Designing a minibinder for a DUF4192 family protein

The target is a DUF4192 family protein from Intrasporangiaceae.

Target sequence: MTFSDLPPGWPALSLRDERLAADVVDLVVRDDEREGRCISLLLCDADGRMIQPVTVDGVDPTTDEGERRALFDAFFGHLGASLAAVVVAVGRPRGSVPDDEVRAWHESALRAAREGGVELLGAYLATRDGVSLLPRWDEPALAS

Starting binder sequence: SVPQLTKEEFEELAKGKKVVRVRAAKYDNKMEKLFEKALEKGDVAAVLIIKVGENDWSFYLAVN

In silico complex, binder last:
Amino acid sequence: MTFSDLPPGWPALSLRDERLAADVVDLVVRDDEREGRCISLLLCDADGRMIQPVTVDGVDPTTDEGERRALFDAFFGHLGASLAAVVVAVGRPRGSVPDDEVRAWHESALRAAREGGVELLGAYLATRDGVSLLPRWDEPALAS
Amino acid sequence: SVPQLTKEEFEELAKGKKVVRVRAAKYDNKMEKLFEKALEKGDVAAVLIIKVGENDWSFYLAVN
């Protein structure tokens, strides 16, 4: 059960809550989109409330860093000040452990959000096997 | 604003280009601005806008 498992009034709750965010990702990222390989952006306000989910498919699995950045920059650079935060979901057919491609998308999201002044609330791998939080410990230490 | 294309007009403009689909719950001013800027910059050659249902919109983008 996906939609019926969310608390009433969840759209007013913050997706900084990782358990809630994973359940919302599971609701909004469709199984056929996961199967077809997608990137979803849950666009959030400054309080972490979801404004709108957006799912992009047709993304070539051999994308490079420039292409991944162009996708994120299109949303982060053009939506203005009202987009304060985002949850990113990488949709794949199966698994709960990220491969190199999923890790590359996660790294690109971290960099794009930082450079665009958008808070990345969390990144998730969404498959038919469930939704898994991608570990933040793989984020590189950065000099300013 | 974003031009409203027929499917046939979009297919002609998208010939030979990669097409991506964006699914969103709403087609609001923010989404329209995003597509306008992408068209203006030349990142996207055409946008096809389809209302699939209540709170279900599909946008097909022909990528340059």

All structures and binding outcomes here are computed predictions, and none has been measured experimentally.

What happens when the binder takes two mutations, valine 19 to lysine and arginine 23 to glycine? The variant is predicted to bind worse than the starting design, which remains the template, meaning the best design so far and the basis for the next variant. In the template, Val19 only grazes the target's Gly58, whereas Arg23 forms a salt bridge with the target's Glu33, lies against its Arg30, and hydrogen bonds to the backbone of its Val28 and Thr55. The variant cannot be placed reliably on the target. Losing the arginine side chain is the likelier cause, though the two mutations are not tested separately.

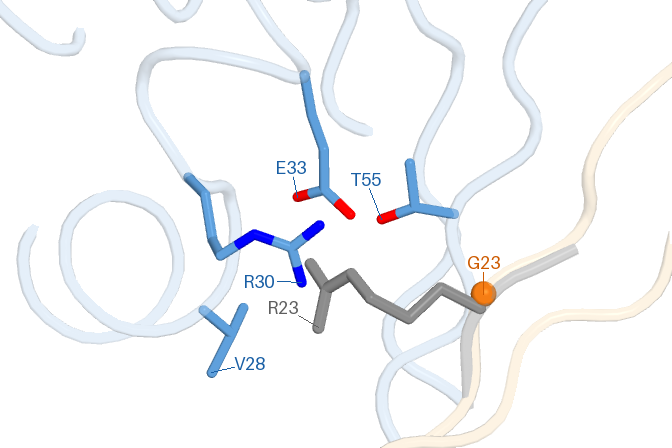
Arginine 23 to glycine, with the old side chain in gray, the new one in orange, and target residues Val28, Arg30, Glu33 and Thr55 in blue. Dashes in these pictures mark polar contacts in a single prediction; some don't hold up in repeat predictions, and the text doesn't count them.

How does lysine 30 to leucine, in the binder's second helix, fare? Predicted affinity rises sharply, and this variant becomes the template. The lysine makes a hydrogen bond to the target's Ser82, while the leucine nestles against the target's Leu43, Leu79 and Ser82. Nearby, the binder's Met31 now meets the target's Val54, and the binder's Lys33 takes over the hydrogen bond to Ser82. This patch is largely hydrophobic, so it probably suits a nonpolar side chain better than a charged one, which is costly to remove from water.

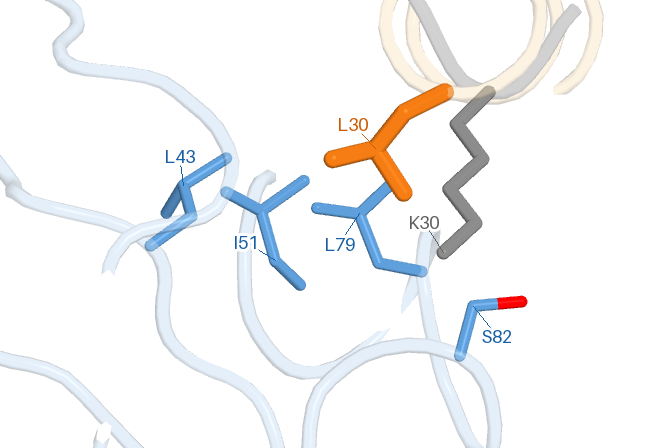
Lysine 30 to leucine, with target residues Leu43, Ile51, Leu79 and Ser82.

What comes of pairing arginine 21 to leucine with leucine 34 to phenylalanine? The result is a poorer predicted binder, and neither mutation is kept. On the binder's first strand, Leu21 retains the backbone hydrogen bond and packing with the target's Asp57 but cannot form the salt bridge. On the second helix, Phe34 still touches the target's Phe75 and His78, but exchanges contact with its Leu79 for Ala74. Either the lost charge pair or the shifted packing could be responsible.

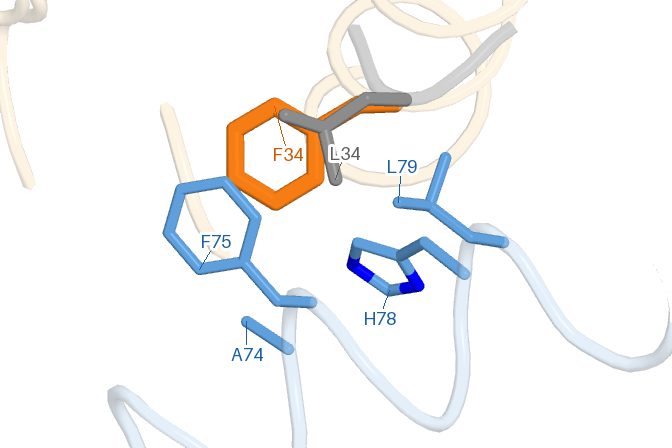
Leucine 34 to phenylalanine, with target residues Ala74, Phe75, His78 and Leu79.

What does alanine 24 to tryptophan do on the binder's first strand? It is expected to reduce affinity greatly, so the alanine stays. Ala24 makes only light contact with the target's Gln52, Pro53 and Val54, and with tryptophan there, no dependable bound arrangement emerges. Light contact need not mean spare room: the bulky ring probably cannot fit where the binder and target strands run close together.

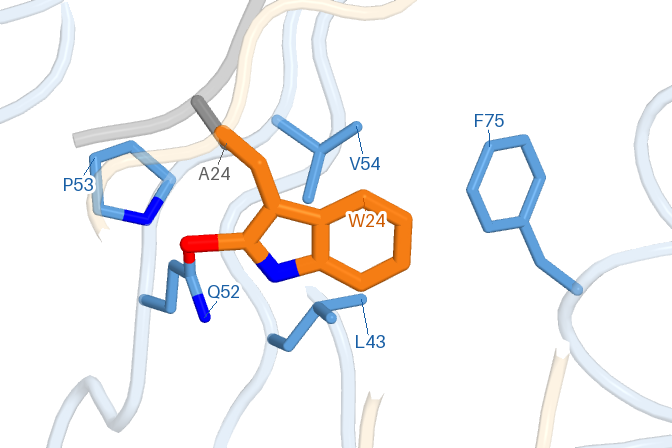
Alanine 24 to tryptophan, with target residues Leu43, Gln52, Pro53, Val54 and Phe75.

How does the binder respond to arginine 23 to glutamate? Predicted affinity falls, and the template is unchanged. The backbone hydrogen bond to the target's Thr55 survives, but the arginine's contacts with the target's Val28, Arg30 and Glu33 give way to a negative charge close to its Glu33 and Asp57. The binder's Val22 gains packing against the target's Val54 and Phe75, which apparently does not make up for trading a salt bridge for repulsion.

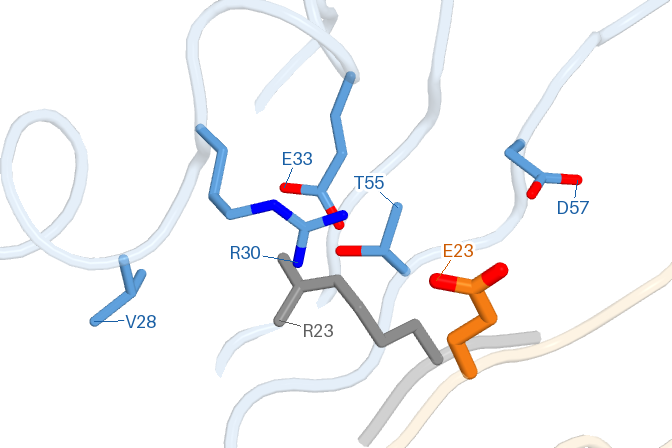
Arginine 23 to glutamate, with target residues Val28, Arg30, Glu33, Thr55 and Asp57.

What about arginine 23 to tyrosine? This variant is expected to be a much weaker binder and is set aside. The tyrosine keeps the backbone pairing with the target's Thr55, rests against that residue and Asp57, and hydrogen bonds to Asp57. It replaces neither the salt bridge to the target's Glu33 nor the bond to its Val28, and the binder's second helix loses some packing against the target's His78 and Leu79. Since a neutral residue also does poorly, the arginine's own interactions seem to matter, beyond simply avoiding a negative charge.

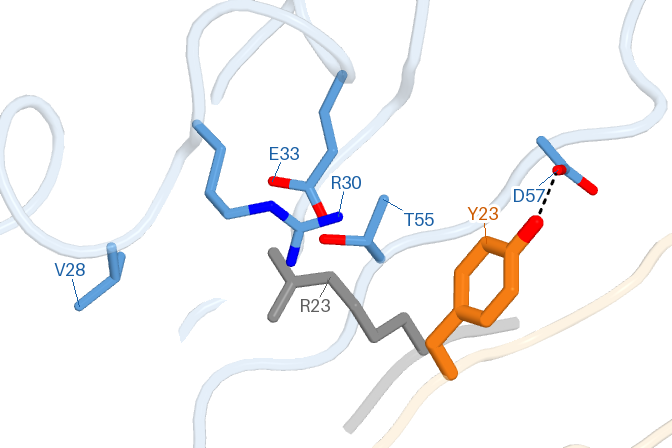
Arginine 23 to tyrosine, with target residues Val28, Arg30, Glu33, Thr55 and Asp57.

What is the effect of arginine 21 to glutamate? The variant is predicted to bind far worse, so the template stands. The backbone hydrogen bond with the target's Asp57 remains, but the salt bridge and packing with that residue disappear. Two carboxylates now sit close together, and their repulsion is a plausible reason for the drop.

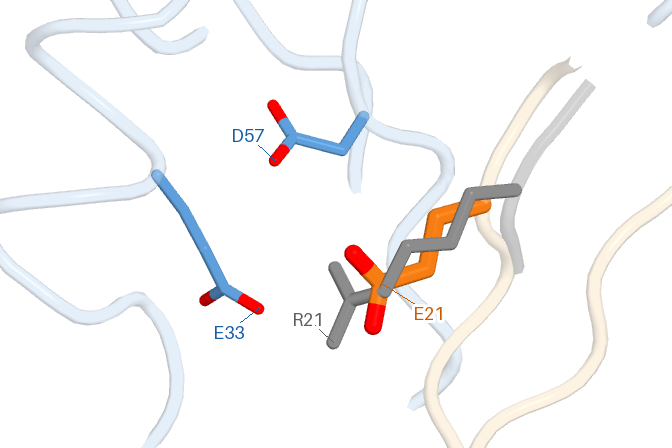
Arginine 21 to glutamate, with target residues Glu33 and Asp57.

How do arginine 21 to lysine and valine 22 to isoleucine perform together? They are expected to enhance affinity, and both enter the template. The binder's Lys21 keeps the backbone bond and packing with the target's Asp57, though without the salt bridge. Ile22, like the valine before it, only brushes the target's Val54, Thr55 and Val56. Farther off, the binder's Leu30 shifts from the target's Leu43 to its Ile51. These contacts do not clearly explain the gain, and neither mutation can be credited alone.

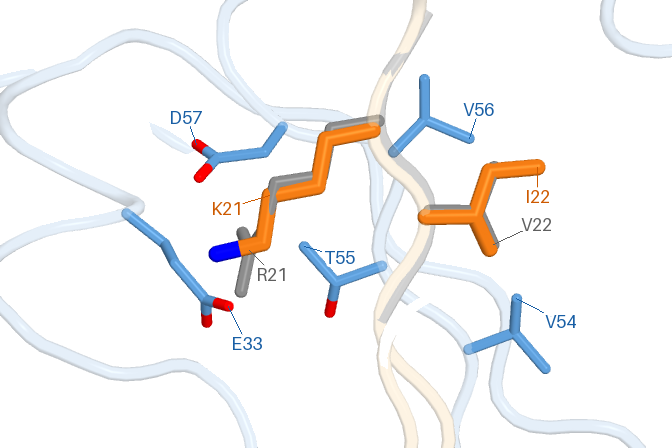
Arginine 21 to lysine and valine 22 to isoleucine, with target residues Glu33, Val54, Thr55, Val56 and Asp57.

What follows from leucine 34 to tyrosine? Predicted affinity falls steeply, and the leucine is retained. The binder's Leu34 sits against the target's Phe75, His78 and Leu79, while tyrosine contacts the target's Ala74 and His78, giving up both large hydrophobic partners. The earlier phenylalanine here also loses Leu79, which suggests that a branched aliphatic side chain fits this surface better than a rigid ring. Tyrosine's polar hydroxyl may add to the mismatch.

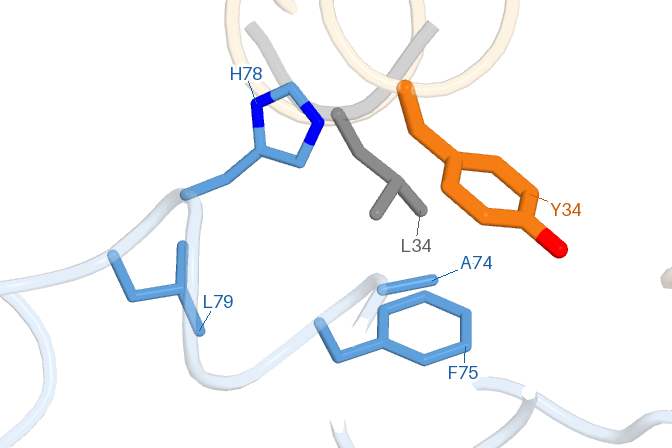
Leucine 34 to tyrosine, with target residues Ala74, Phe75, His78 and Leu79.

Where does combining lysine 26 to threonine with aspartate 56 to histidine lead? The variant is expected to be a weaker binder, and both mutations are dropped. In a binder loop, Thr26 keeps the backbone hydrogen bond to the target's Gln52 and adds one from its side chain, but lacks the lysine's packing there and its bond to the backbone of the target's Ile51. On the binder's third strand, Asp56 forms a salt bridge with the target's Arg30, which histidine hardly reaches. The cost could come from either site or both.

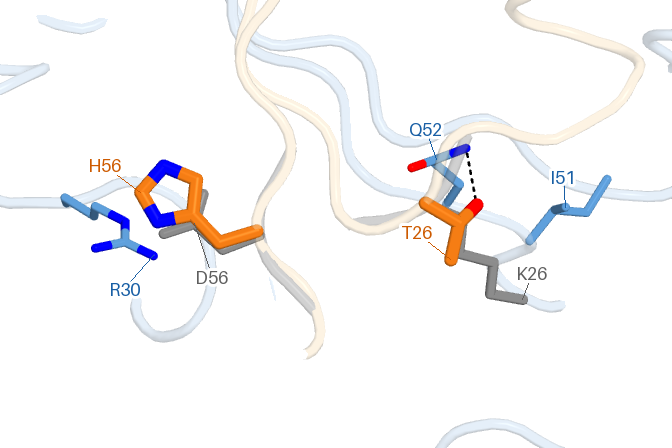
Lysine 26 to threonine and aspartate 56 to histidine, with target residues Arg30, Ile51 and Gln52.

How does arginine 23 to serine compare with the template? It is a far poorer predicted binder and is not carried forward. Serine holds the backbone pairing with the target's Thr55 and hydrogen bonds to its Asp57, but seems too short to make the arginine's contacts with the target's Val28, Arg30 and Glu33. The binder's Asp56 also loses its salt bridge to Arg30. A new salt bridge from the binder's Lys21 to the target's Asp57 does not appear to compensate.

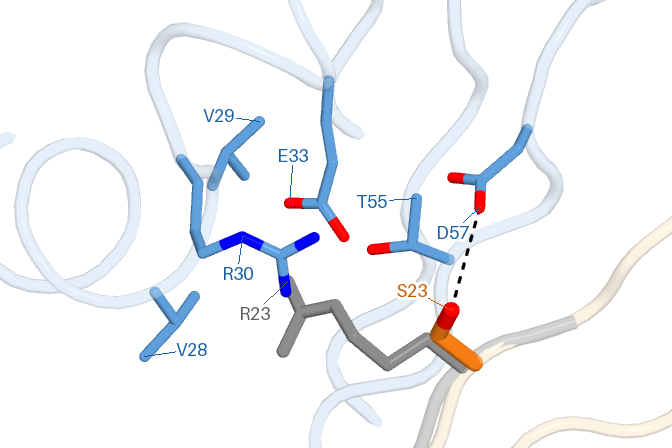
Arginine 23 to serine, with target residues Val28, Arg30, Glu33, Thr55 and Asp57.

And arginine 23 to aspartate? This mutation is expected to reduce affinity severely, leaving the template as it is. The variant has no reliable position on the target, so its contacts cannot be read. Aspartate presumably forfeits the arginine's reach to the target's Val28 and Glu33 while bringing a negative charge to an already acidic patch.

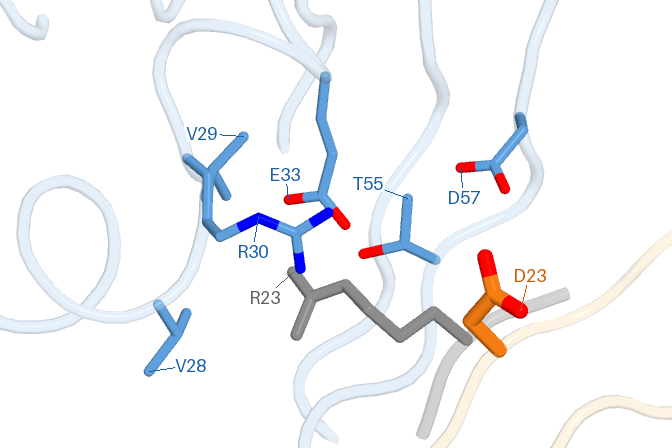
Arginine 23 to aspartate, with target residues Val28, Arg30, Glu33, Thr55 and Asp57.

What does arginine 23 to glutamate do now that the template carries Lys21 and Ile22? The variant is predicted to bind much worse, and the arginine stays. On the earlier template, glutamate still pairs with the target's Thr55, but here the whole placement of the binder becomes uncertain. Loss of the salt bridge to the target's Glu33, together with repulsion, probably applies again, although the contacts do not show why the penalty is larger.

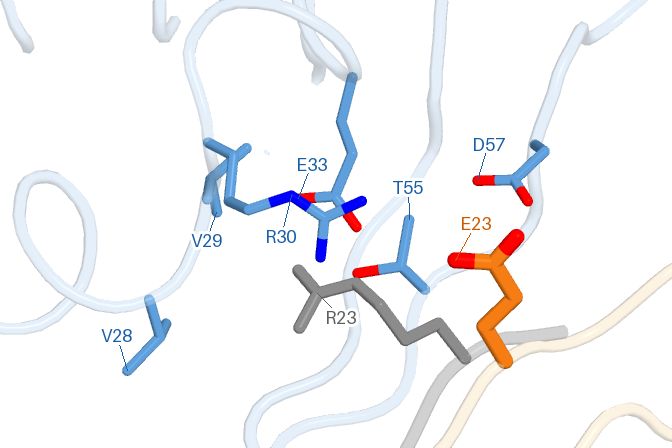
Arginine 23 to glutamate, with target residues Val28, Val29, Arg30, Glu33, Thr55 and Asp57.

What happens with isoleucine 22 to glutamate? Predicted affinity falls a long way, so the template keeps isoleucine. The binder's Ile22 only lightly touches the target's Val54, Thr55 and Val56, yet the glutamate variant yields no trustworthy complex. With those valines and the target's Phe75 nearby, the likely problem is a charge placed in nonpolar surroundings. Glutamate also favors strand structure less than isoleucine does.

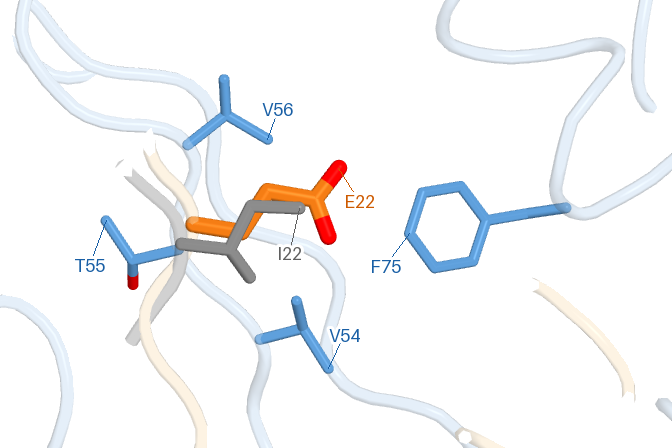
Isoleucine 22 to glutamate, with target residues Val54, Thr55, Val56 and Phe75.

How does aspartate 43 to glutamate, in a binder loop, turn out? It gives a better predicted binder, which becomes the template. The aspartate scarcely reaches the target's His78, whereas the glutamate forms a hydrogen bond with it. The charge is the same, so the extra methylene group probably helps by bringing the carboxylate within range. Elsewhere, the binder's Arg23 gains packing against the target's Glu33.

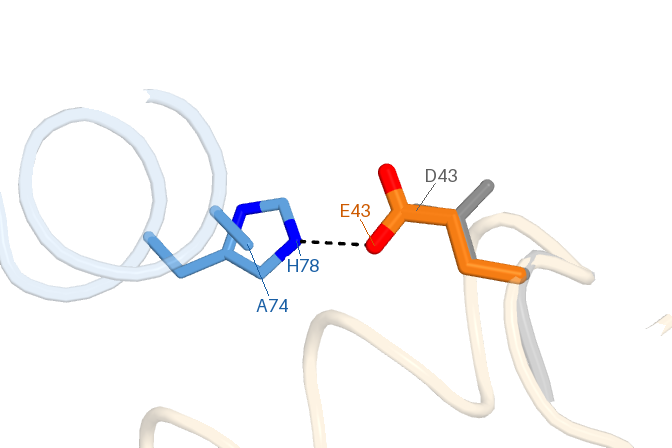
Aspartate 43 to glutamate, with target residues Ala74 and His78.

What is the effect of leucine 13 to glutamate, in the binder's first helix? Predicted affinity stays about the same, and the mutation is not adopted. Neither side chain makes a lasting contact with the target, which probably explains why so large a chemical change matters so little.

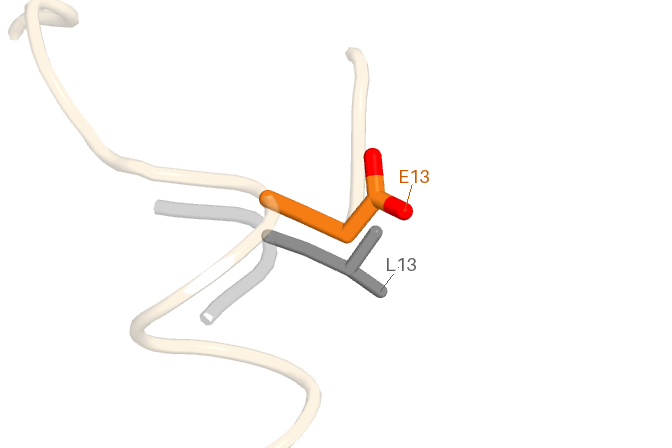
Leucine 13 to glutamate, with no target residue close enough to be drawn.

How does lysine 21 to tyrosine fare? The variant is predicted to bind about as well as the template, which keeps its lysine. Both residues make the backbone hydrogen bond with the target's Asp57 and lie against it. Elsewhere, the binder's Leu34 picks up the target's Ala74, while the binder's Arg23 loses its packing against the target's Glu33. A positive charge therefore seems unnecessary at position 21, even though a negative one is poorly tolerated.

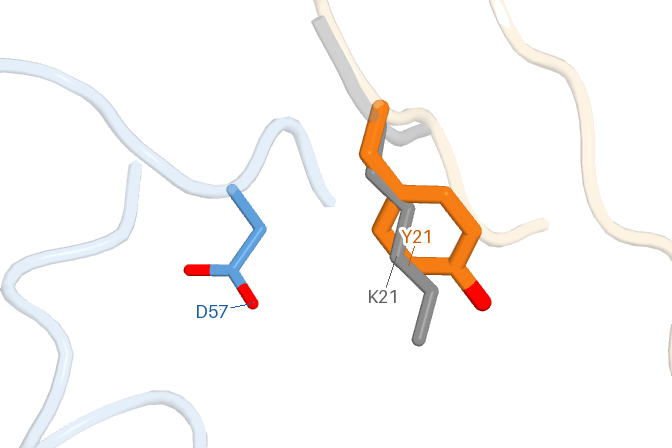
Lysine 21 to tyrosine, with target residue Asp57.

The best design overall carries arginine 21 to lysine, valine 22 to isoleucine, lysine 30 to leucine and aspartate 43 to glutamate. It is expected to be a much stronger binder than the starting design, and its interface is modelled with confidence.

Final binder sequence: SVPQLTKEEFEELAKGKKVVKIRAAKYDNLMEKLFEKALEKGEVAAVLIIKVGENDWSFYLAVN

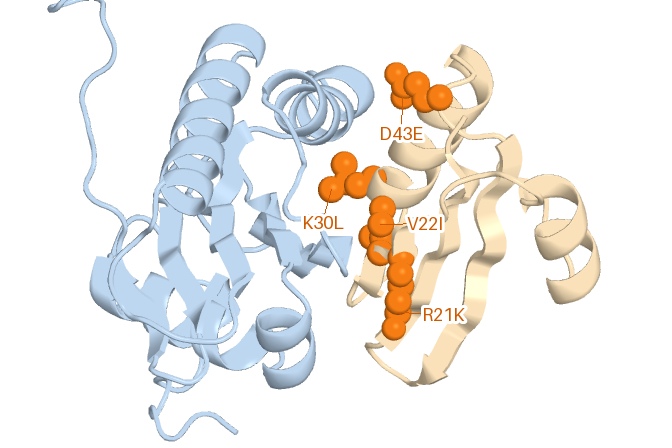
The whole final complex, with the target in pale blue, the binder in pale orange, and the side chains that differ from the start as orange spheres.

For this target, the predictions favor a binder strand that pairs backbone to backbone with the target's Thr55 and Asp57. On that strand they favor arginine at position 23, long and positive enough to reach both the target's Glu33 and the backbone of its Val28, and every variant that replaces it is a poorer predicted binder. Binder position 21 accepts lysine, arginine or tyrosine, position 22 suits a branched hydrophobic residue, and position 24 appears to need a small one. The binder's Lys26, against the target's Ile51 and Gln52, and the binder's Asp56, paired with the target's Arg30, look worth keeping, though they are only tested together.

On the binder's second helix, the predictions favor leucine at positions 30 and 34, covering the hydrophobic surface around the target's Ile51, Phe75 and Leu79. In the following loop, they favor a glutamate at position 43 that can reach the target's His78. They argue against acidic side chains at binder positions 21 to 23, a bulky ring at 24, lysine at 30, and tyrosine, or possibly any aromatic residue, at 34.